# Nanobody design against a DUF982 domain-containing protein

The target is a DUF982 domain-containing protein from Alphaproteobacteria.

Target sequence: MAEHAIHPPIHLVTHPDEPIRSLEAAAKVIRRHAGELPRPQRAGLLQQLKHASTLQEAEAAGNAFRAWAEAQGLLLVPPEDGKRA

Starting nanobody, numbered sequentially along the chain: QVQLVESGGGLVQPGGSLRLSCAASGSTSTYNLMGWYRQAPGKQRELVAHILSTGLTGYADSVKGRFTISRDNAKNTVYLQMNSLKPEDTAVYYCNERQFTRLGNGRTYTPVNTSWGQGTQVTVSS

Structure prediction before any mutation:
């Protein structure tokens, strides 16, 4: 279960130099930002990220995290596919 | 050109409190991330807390429950209330602002600028 990656990586304004590449990294983002307010969907998302055990669950958790980030206004433009710069 | 001016540092005993302020002046976007980083001698600069112009806050694990970040958008100023201070909190604290602009799709952002303050010393010793 530690091998569940987020693909493509998610770029966030709060992590401009460190794209989010795993459910573990996503959970750390949620924990960093979850501590002050009522715990509805944020608490559920954290548990989903933490307890994903199948590939289907991991994909759903990654998609839920991306939706959360979009709703919070956090999505940064990912690096363009110009690896052959 | 954005300039960041920090204030509020000083010497305090363990268990004490300090409040840092960082006032931003100059042209400032309506969408930015402001925050505090700290660097102790011989260590890498680390995030302490940040706050987005939308009000979303984030904290390092080492300061959760003890530090509170807030902002006054009308004054373009960010505050860090530091309670229950420990010797381990001793560092130079730097204010940071990152500006972003919203892209035409309305859902994503791209970075514009990053600014740092000069730093303010916080020393916690008995």
């Amino acid at each position: 279960m530690a091998e569940h990656a987020i693909h493509p990586p998610i770029h966030l304004v709060t992590h401009p130099d460190e794209p989010i590449r795993s459910l573990e990294a996503a959970a750390k983002v949620i924990r960093r930002h979850a501590g002050e307010l009522p715990r509805p969907q944020r608490a559920g998302l954290l548990q989903q990220l933490k307890h994903a055990s199948t590939l289907q669950e991991a994909e759903a958790a990654g998609n839920a995290f991306r939706a959360w980030a979009e709703a919070q206004g956090l999505l940064l433009v990912p690096p363009e596919d110009g690896k052959r710069a | 050109q954005v300039q960041l001016v920090e204030s509020g540092g000083g010497l305090v005993q363990p268990g004490g409190s300090l409040r840092l302020s960082c006032a931003a002046s100059g042209s400032t976007s309506t969408y930015n991330l402001m925050g505090w980083y700290r660097q102790a001698p011989g260590k890498q600069r680390e995030l302490v807390a940040h706050i987005l112009s939308t009000g979303l806050t984030g904290y390092a694990d080492s300061v959760k429950g003890r530090f509170t970040i807030s902002r006054d958008n009308a004054k373009n100023t960010v505050y860090l209330q530091m309670n229950s201070l420990k010797p381990e909190d001793t560092a130079v604290y730097y204010c940071n602002e990152r500006q972003f602009t919203r892209l035409g799709n309305g859902r994503t952002y791209t970075p514009v600028n990053t600014s740092w303050g000069q730093g303010t010393q916080v020393t916690v010793s008995s």

Every structure and outcome here is a computed prediction, with no binding measurements behind it.

## CDR3 and CDR1

What does Y109E/P111I do in CDR3? Binder Y109 packs against target G73 and forms backbone hydrogen bonds with target L75 and V77, while binder P111 touches target L76.

Prediction: The variant scores level with the starting design, which remains the baseline. E109 keeps the backbone pairing, and I111 contacts target P16 and L76. That pairing needs no aromatic ring, which may explain the tolerance.

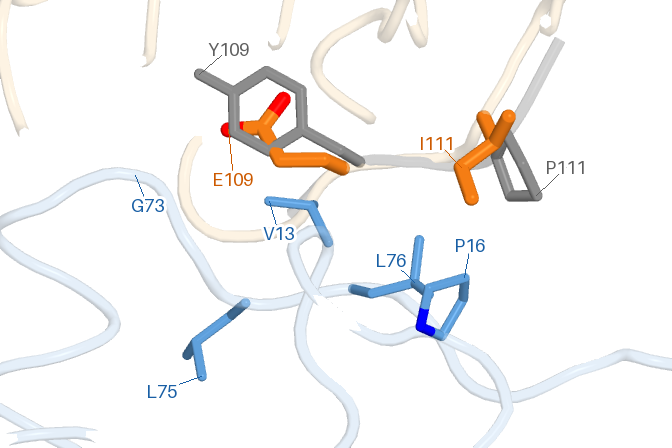
Y109E/P111I near target V13, P16, G73, L75 and L76, with old side chains gray, new ones orange and target residues blue. Each close-up shows one of several predicted models, with close polar atoms joined by dashes; the discussion ignores those that don't recur across predictions.

How does L33I/R107H fare? In CDR1, L33 rests on target T14; in CDR3, R107 forms a salt bridge with target E70.

Prediction: The score is about the same, and the baseline stands. I33 touches target V13 and T14, and H107 hydrogen-bonds to target E70. Each seems an adequate substitute.

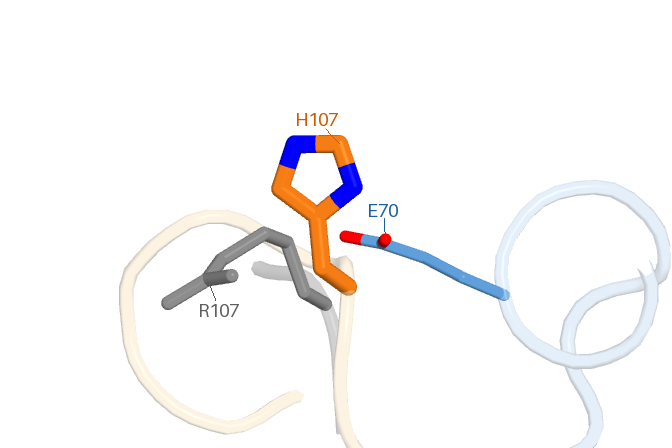
R107H beside target E70.

What about L33M/F100H? Besides changing the leucine on target T14, this replaces CDR3's F100, which packs against target V13 and L76.

Prediction: It scores below the baseline. M33 still meets target T14, but H100 loses target L76. A polar ring may suit this hydrophobic patch less well.

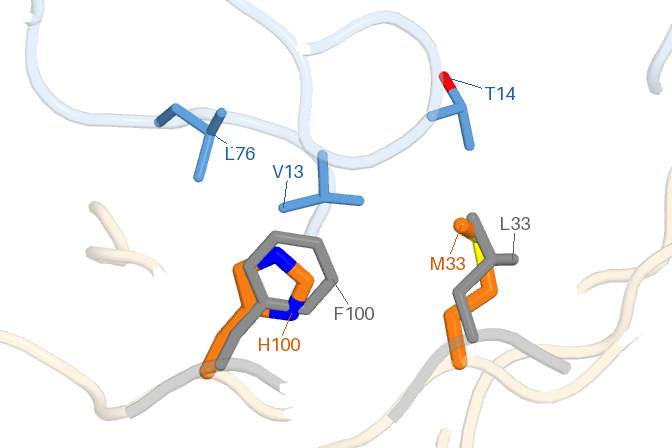
F100H and L33M with target V13, T14 and L76.

Can CDR3 take R98L/Y109P? Binder R98 lies against target P16, and Y109 pairs with the target backbone.

Prediction: The variant is inferior by the score and has no reliable bound model. Proline lacks an amide hydrogen, so it could disrupt the pairing, though R98L may also contribute.

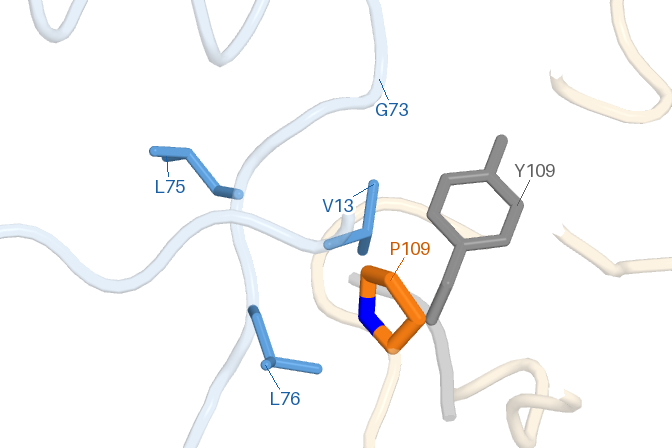
Y109P near target V13, G73, L75 and L76.

## CDR2 and the neighboring loops

What follows from G58Y/L103M? CDR2's G58 only grazes target R32 and H33, and CDR3's L103 packs on target V77.

Prediction: The effect is neutral, leaving the baseline in place. Y58 contacts target H15 and R32, and M103 stays on target V77. However, binder L47 loses target R32 and binder H50 loses target H33, so gains and losses may cancel.

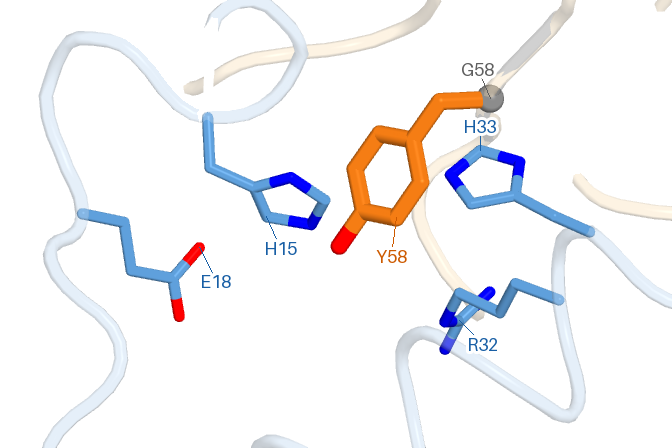
G58Y with target H15, E18, R32 and H33, the old binder overlaid on the new pose.

How about L33S/H50Q? Both binder residues touch target T14, and H50 also packs against and hydrogen-bonds to target H33.

Prediction: The pair is predicted to impair binding, and its placement is uncertain. Losing a leucine and a ring together may leave target T14 poorly covered.

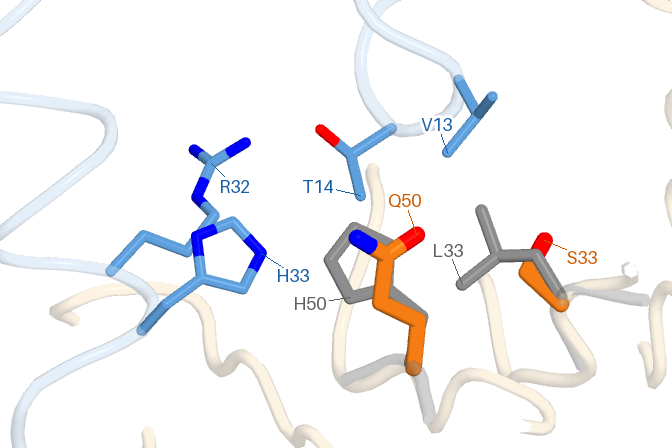
H50Q/L33S near target V13, T14, R32 and H33, the variant overlaid on the earlier design's pose.

What does Y31N/Y109I change? CDR1's Y31 hydrogen-bonds to the backbone of target G73, which binder Y109 also touches.

Prediction: It scores on a par with the baseline and is not adopted. N31 has no stable contact, while I109 keeps the backbone pairing and packs against target V13, L74 and L76. That hydrophobic packing may offset the lost bond.

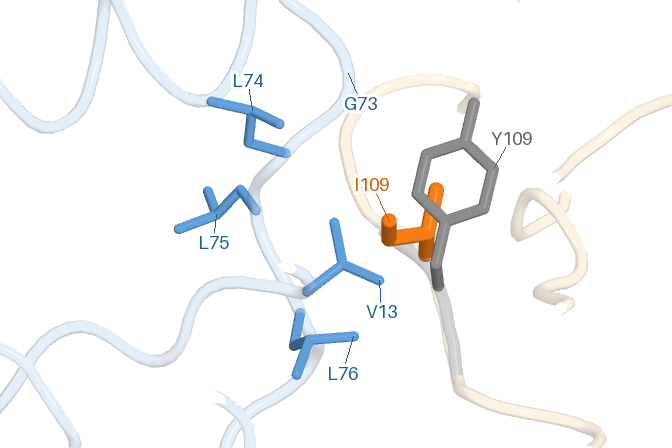
Y109I among target V13, G73, L74, L75 and L76.

And Y31W/Y109W, at the same two tyrosines flanking target G73?

Prediction: This time the effect is negative. W31 makes no lasting contact, although W109 retains the pairing, touches target V13 and hydrogen-bonds to the backbone of target G73. The extra bulk may fit awkwardly, but the contacts leave the cause unclear.

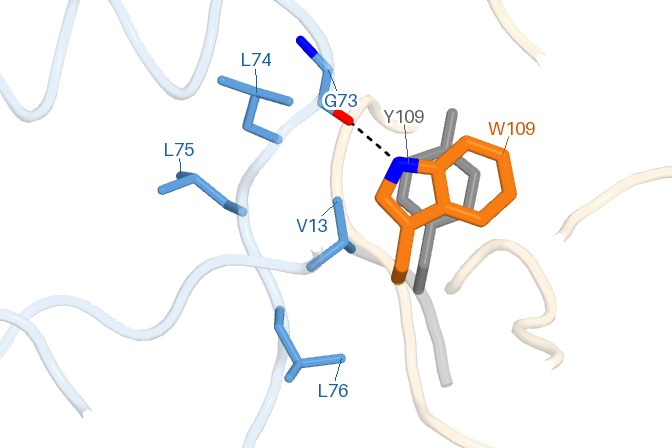
Y109W beside target V13, G73, L74, L75 and L76.

## Around the target's E70 to V77 stretch

What happens with F100K/R107D? Binder F100 covers target V13 and L76, and R107 pairs with target E70.

Prediction: The variant falls below the baseline. K100 keeps those contacts and adds hydrogen bonds to the target backbone, but D107 leaves target E70, and binder Y109 loses its pairing with target L75. Repulsion between the acids could be displacing the loop.

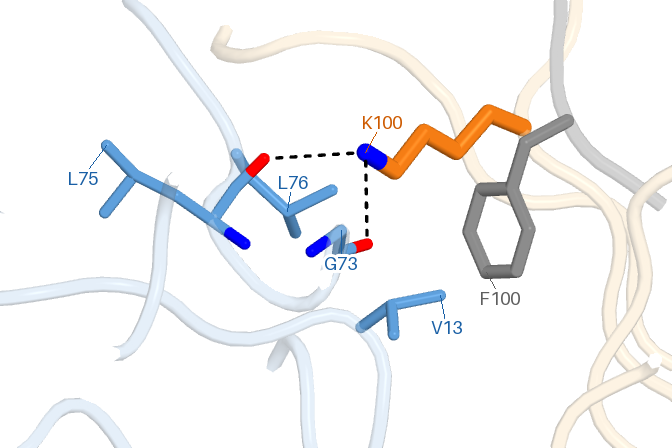
F100K with target V13, G73, L75 and L76.

How does L33D/R107W compare, replacing the binder's partners for target T14 and E70?

Prediction: It scores far below the baseline, with no dependable pose. Burying aspartate is probably costly, and tryptophan cannot form a salt bridge; either could be responsible.

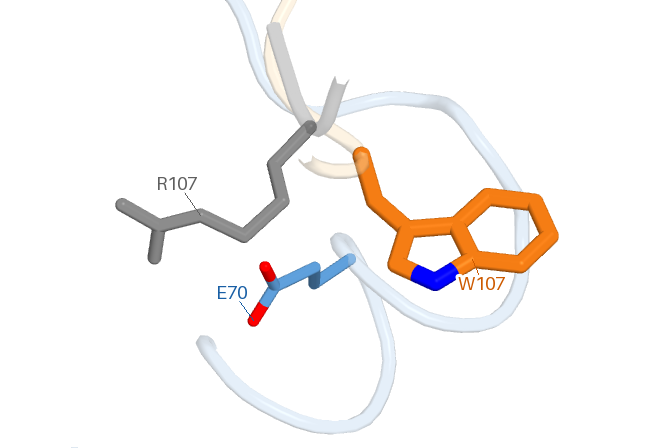
R107W near target E70.

What comes of L56S/F100P? CDR2's L56 packs against target H33 and L74, and F100 against target V13 and L76.

Prediction: The effect is strongly negative, and the binder cannot be placed with confidence. Both replacements remove hydrophobic bulk, likely weakening separate patches at once.

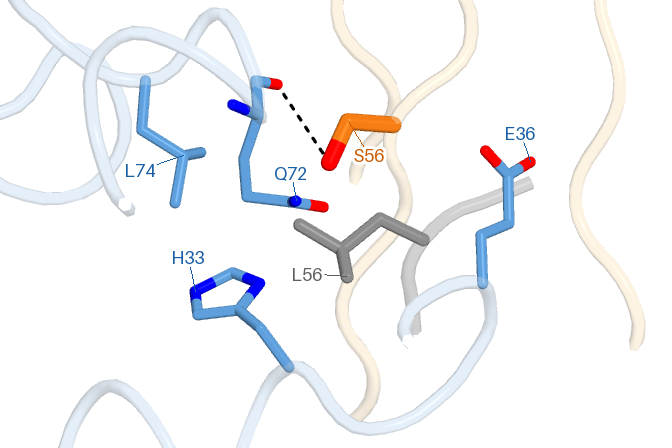
L56S near target H33, E36, Q72 and L74.

What does T108M/T110A bring to CDR3? Binder T108 packs on target L75 and V77, while T110 merely brushes target L76 and V77.

Prediction: The variant is superior by the score and becomes the baseline. Both positions keep the same partners. Methionine may cover the nonpolar target L75 and V77 better than threonine, though the two replacements cannot be separated.

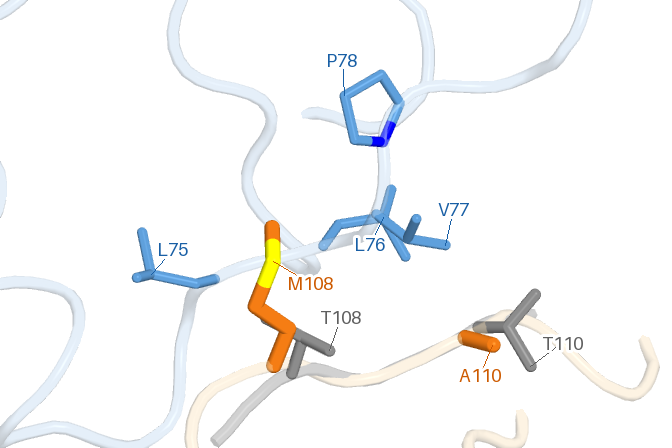
T108M/T110A along target L75, L76, V77 and P78.

What about L103I/Y109D? Binder L103 touches target V77, and Y109 pairs with the backbone of target L75 and V77.

Prediction: It scores below the new baseline. I103 holds its contact, but D109 loses the pairing, and binder M108 bonds to the backbone of target L75 instead. The loop appears to slip. Charge alone is an unlikely cause, since E109 keeps the pairing.

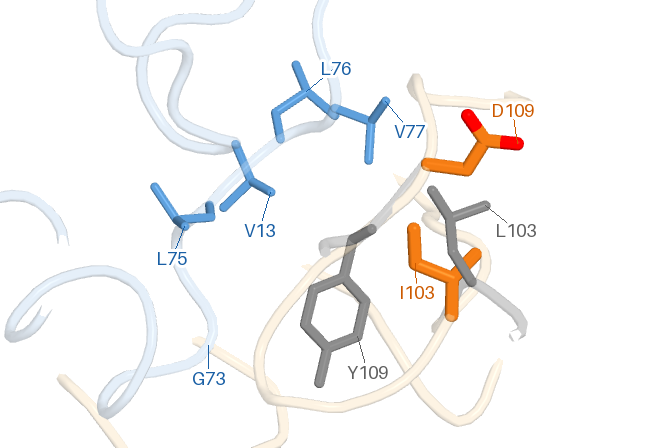
Y109D and L103I with target V13, G73, L75, L76 and V77.

How does L52S/F100V do? CDR2's L52 lightly touches target V13, Q72 and L74, while F100 packs on target V13 and L76.

Prediction: The pair is far inferior by the score and yields no trustworthy pose. Shrinking both side chains may leave a gap around target V13.

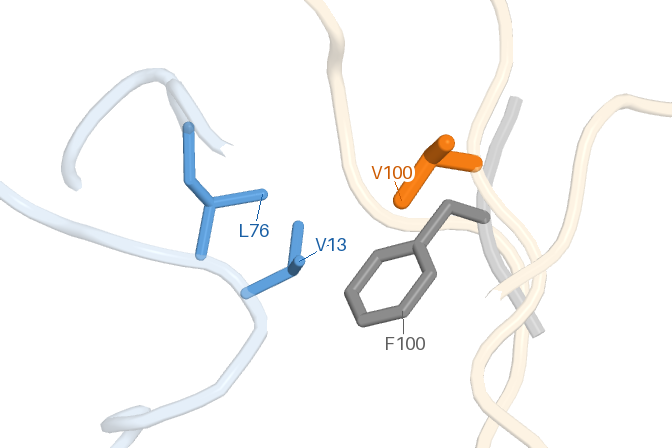
F100V near target V13 and L76.

What is the effect of M108R/Y109F? Binder M108 lies on target L75 and V77, next to Y109 on target G73.

Prediction: The effect is negative. R108 keeps the same partners, and F109 preserves the pairing while touching target V13 and G73. The contacts do not explain the drop, though a charge beside nonpolar residues may be unfavorable.

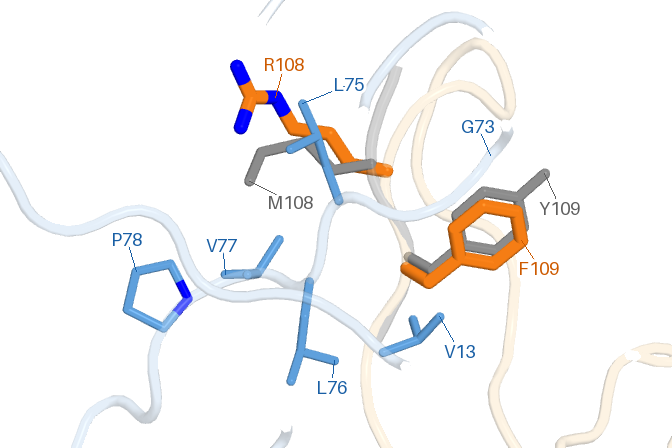
M108R/Y109F with target V13, G73, L75, L76, V77 and P78.

And A110R/P111Y? Binder A110 sits at the fringe of target L76 and V77, and P111 packs on target L76.

Prediction: This pair is predicted to improve binding and is carried forward. R110 remains peripheral, while Y111 contacts target R84. An aromatic ring against arginine can be favorable, but neither replacement is tested alone.

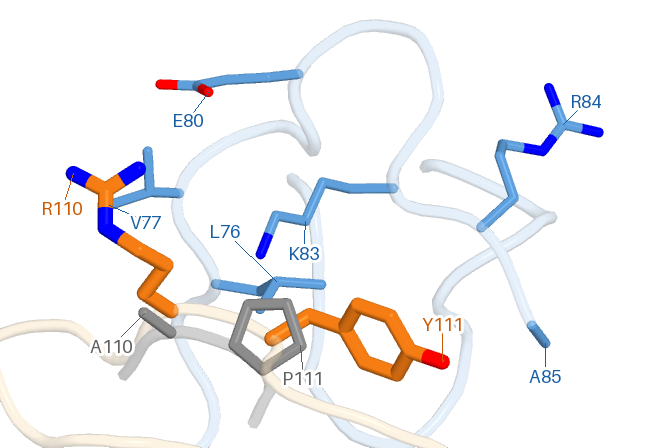
A110R/P111Y near target L76, V77, E80, K83, R84 and A85.

## CDR2 beside the target's H33

What does T57Y/F100N do? In this baseline, binder T57 just skims target R32 and H33, and F100 still covers target V13 and L76.

Prediction: The variant scores below the baseline. Y57 gains packing and a backbone hydrogen bond with target A34, but N100 loses target L76, and binder L47 loses target R32. The small, polar asparagine is a plausible culprit.

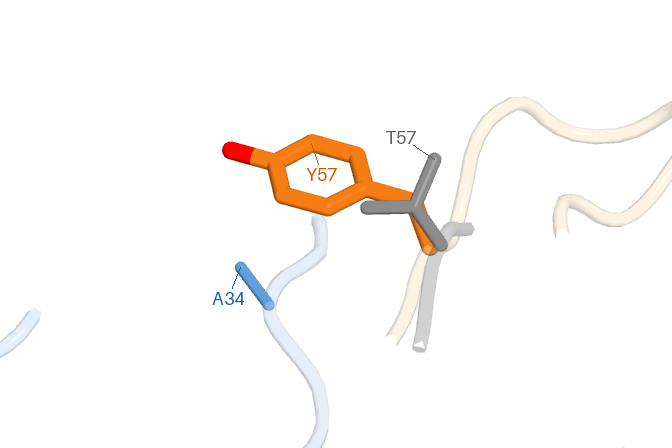
T57Y beside target A34.

How does N32T/L56F fare? CDR1's N32 has no consistent target contact, and L56 packs against target H33 and L74.

Prediction: It scores above the baseline and takes its place. T32 also stays clear of the target. F56 keeps the leucine's partners and adds target E36, W68 and Q72, while binder T57 hydrogen-bonds to target E36. The ring probably fills this site more fully, although an indirect effect of T32 is possible.

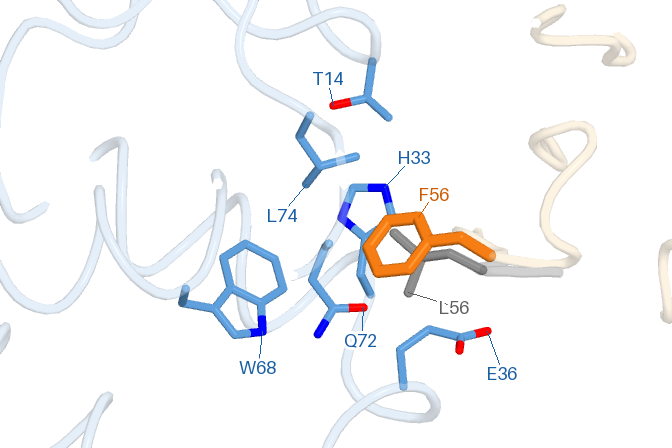
L56F among target T14, H33, E36, W68, Q72 and L74.

## The whole interface

The best design comes from that last step and carries N32T/L56F/T108M/T110R/P111Y. It scores far above the start, with a confidently predicted interface.

Final sequence: QVQLVESGGGLVQPGGSLRLSCAASGSTSTYTLMGWYRQAPGKQRELVAHILSTGFTGYADSVKGRFTISRDNAKNTVYLQMNSLKPEDTAVYYCNERQFTRLGNGRMYRYVNTSWGQGTQVTVSS

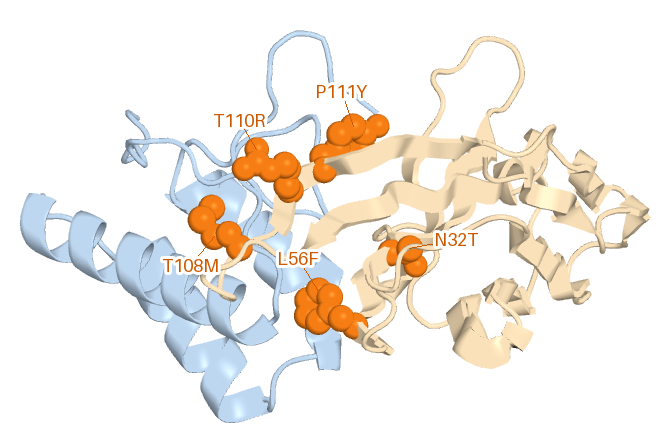
The final complex, with the target pale blue, the binder pale orange and side chains that differ from the start as orange spheres.

Because replacements come in pairs, preferences at single positions are inferences. The predictions favor a CDR3 that pairs its backbone with target L75 and V77 through position 109, where tyrosine, isoleucine and glutamate all appear workable. Around it they favor hydrophobic side chains: F100 on target V13 and L76, L103 on target V77, and M108 on target L75 and V77. Position 107 suits arginine or histidine facing target E70. Binder R110 and Y111 accompany a gain, but neither makes a firm contact in the final model.

In CDR1 and CDR2, the predictions favor leucine or isoleucine at 33 on target T14, H50 against target H33, L52 on target V13, and phenylalanine at 56 reaching target W68 and L74. Hydrogen bonds from binder T57 to target E36 and from binder Y59 to the backbone of target R32 complete that side.

They disfavor replacing F100, as every variant that does so scores lower. Also best avoided are serine at 33, 52 or 56, aspartate at 33, 107 or 109, and proline at 109.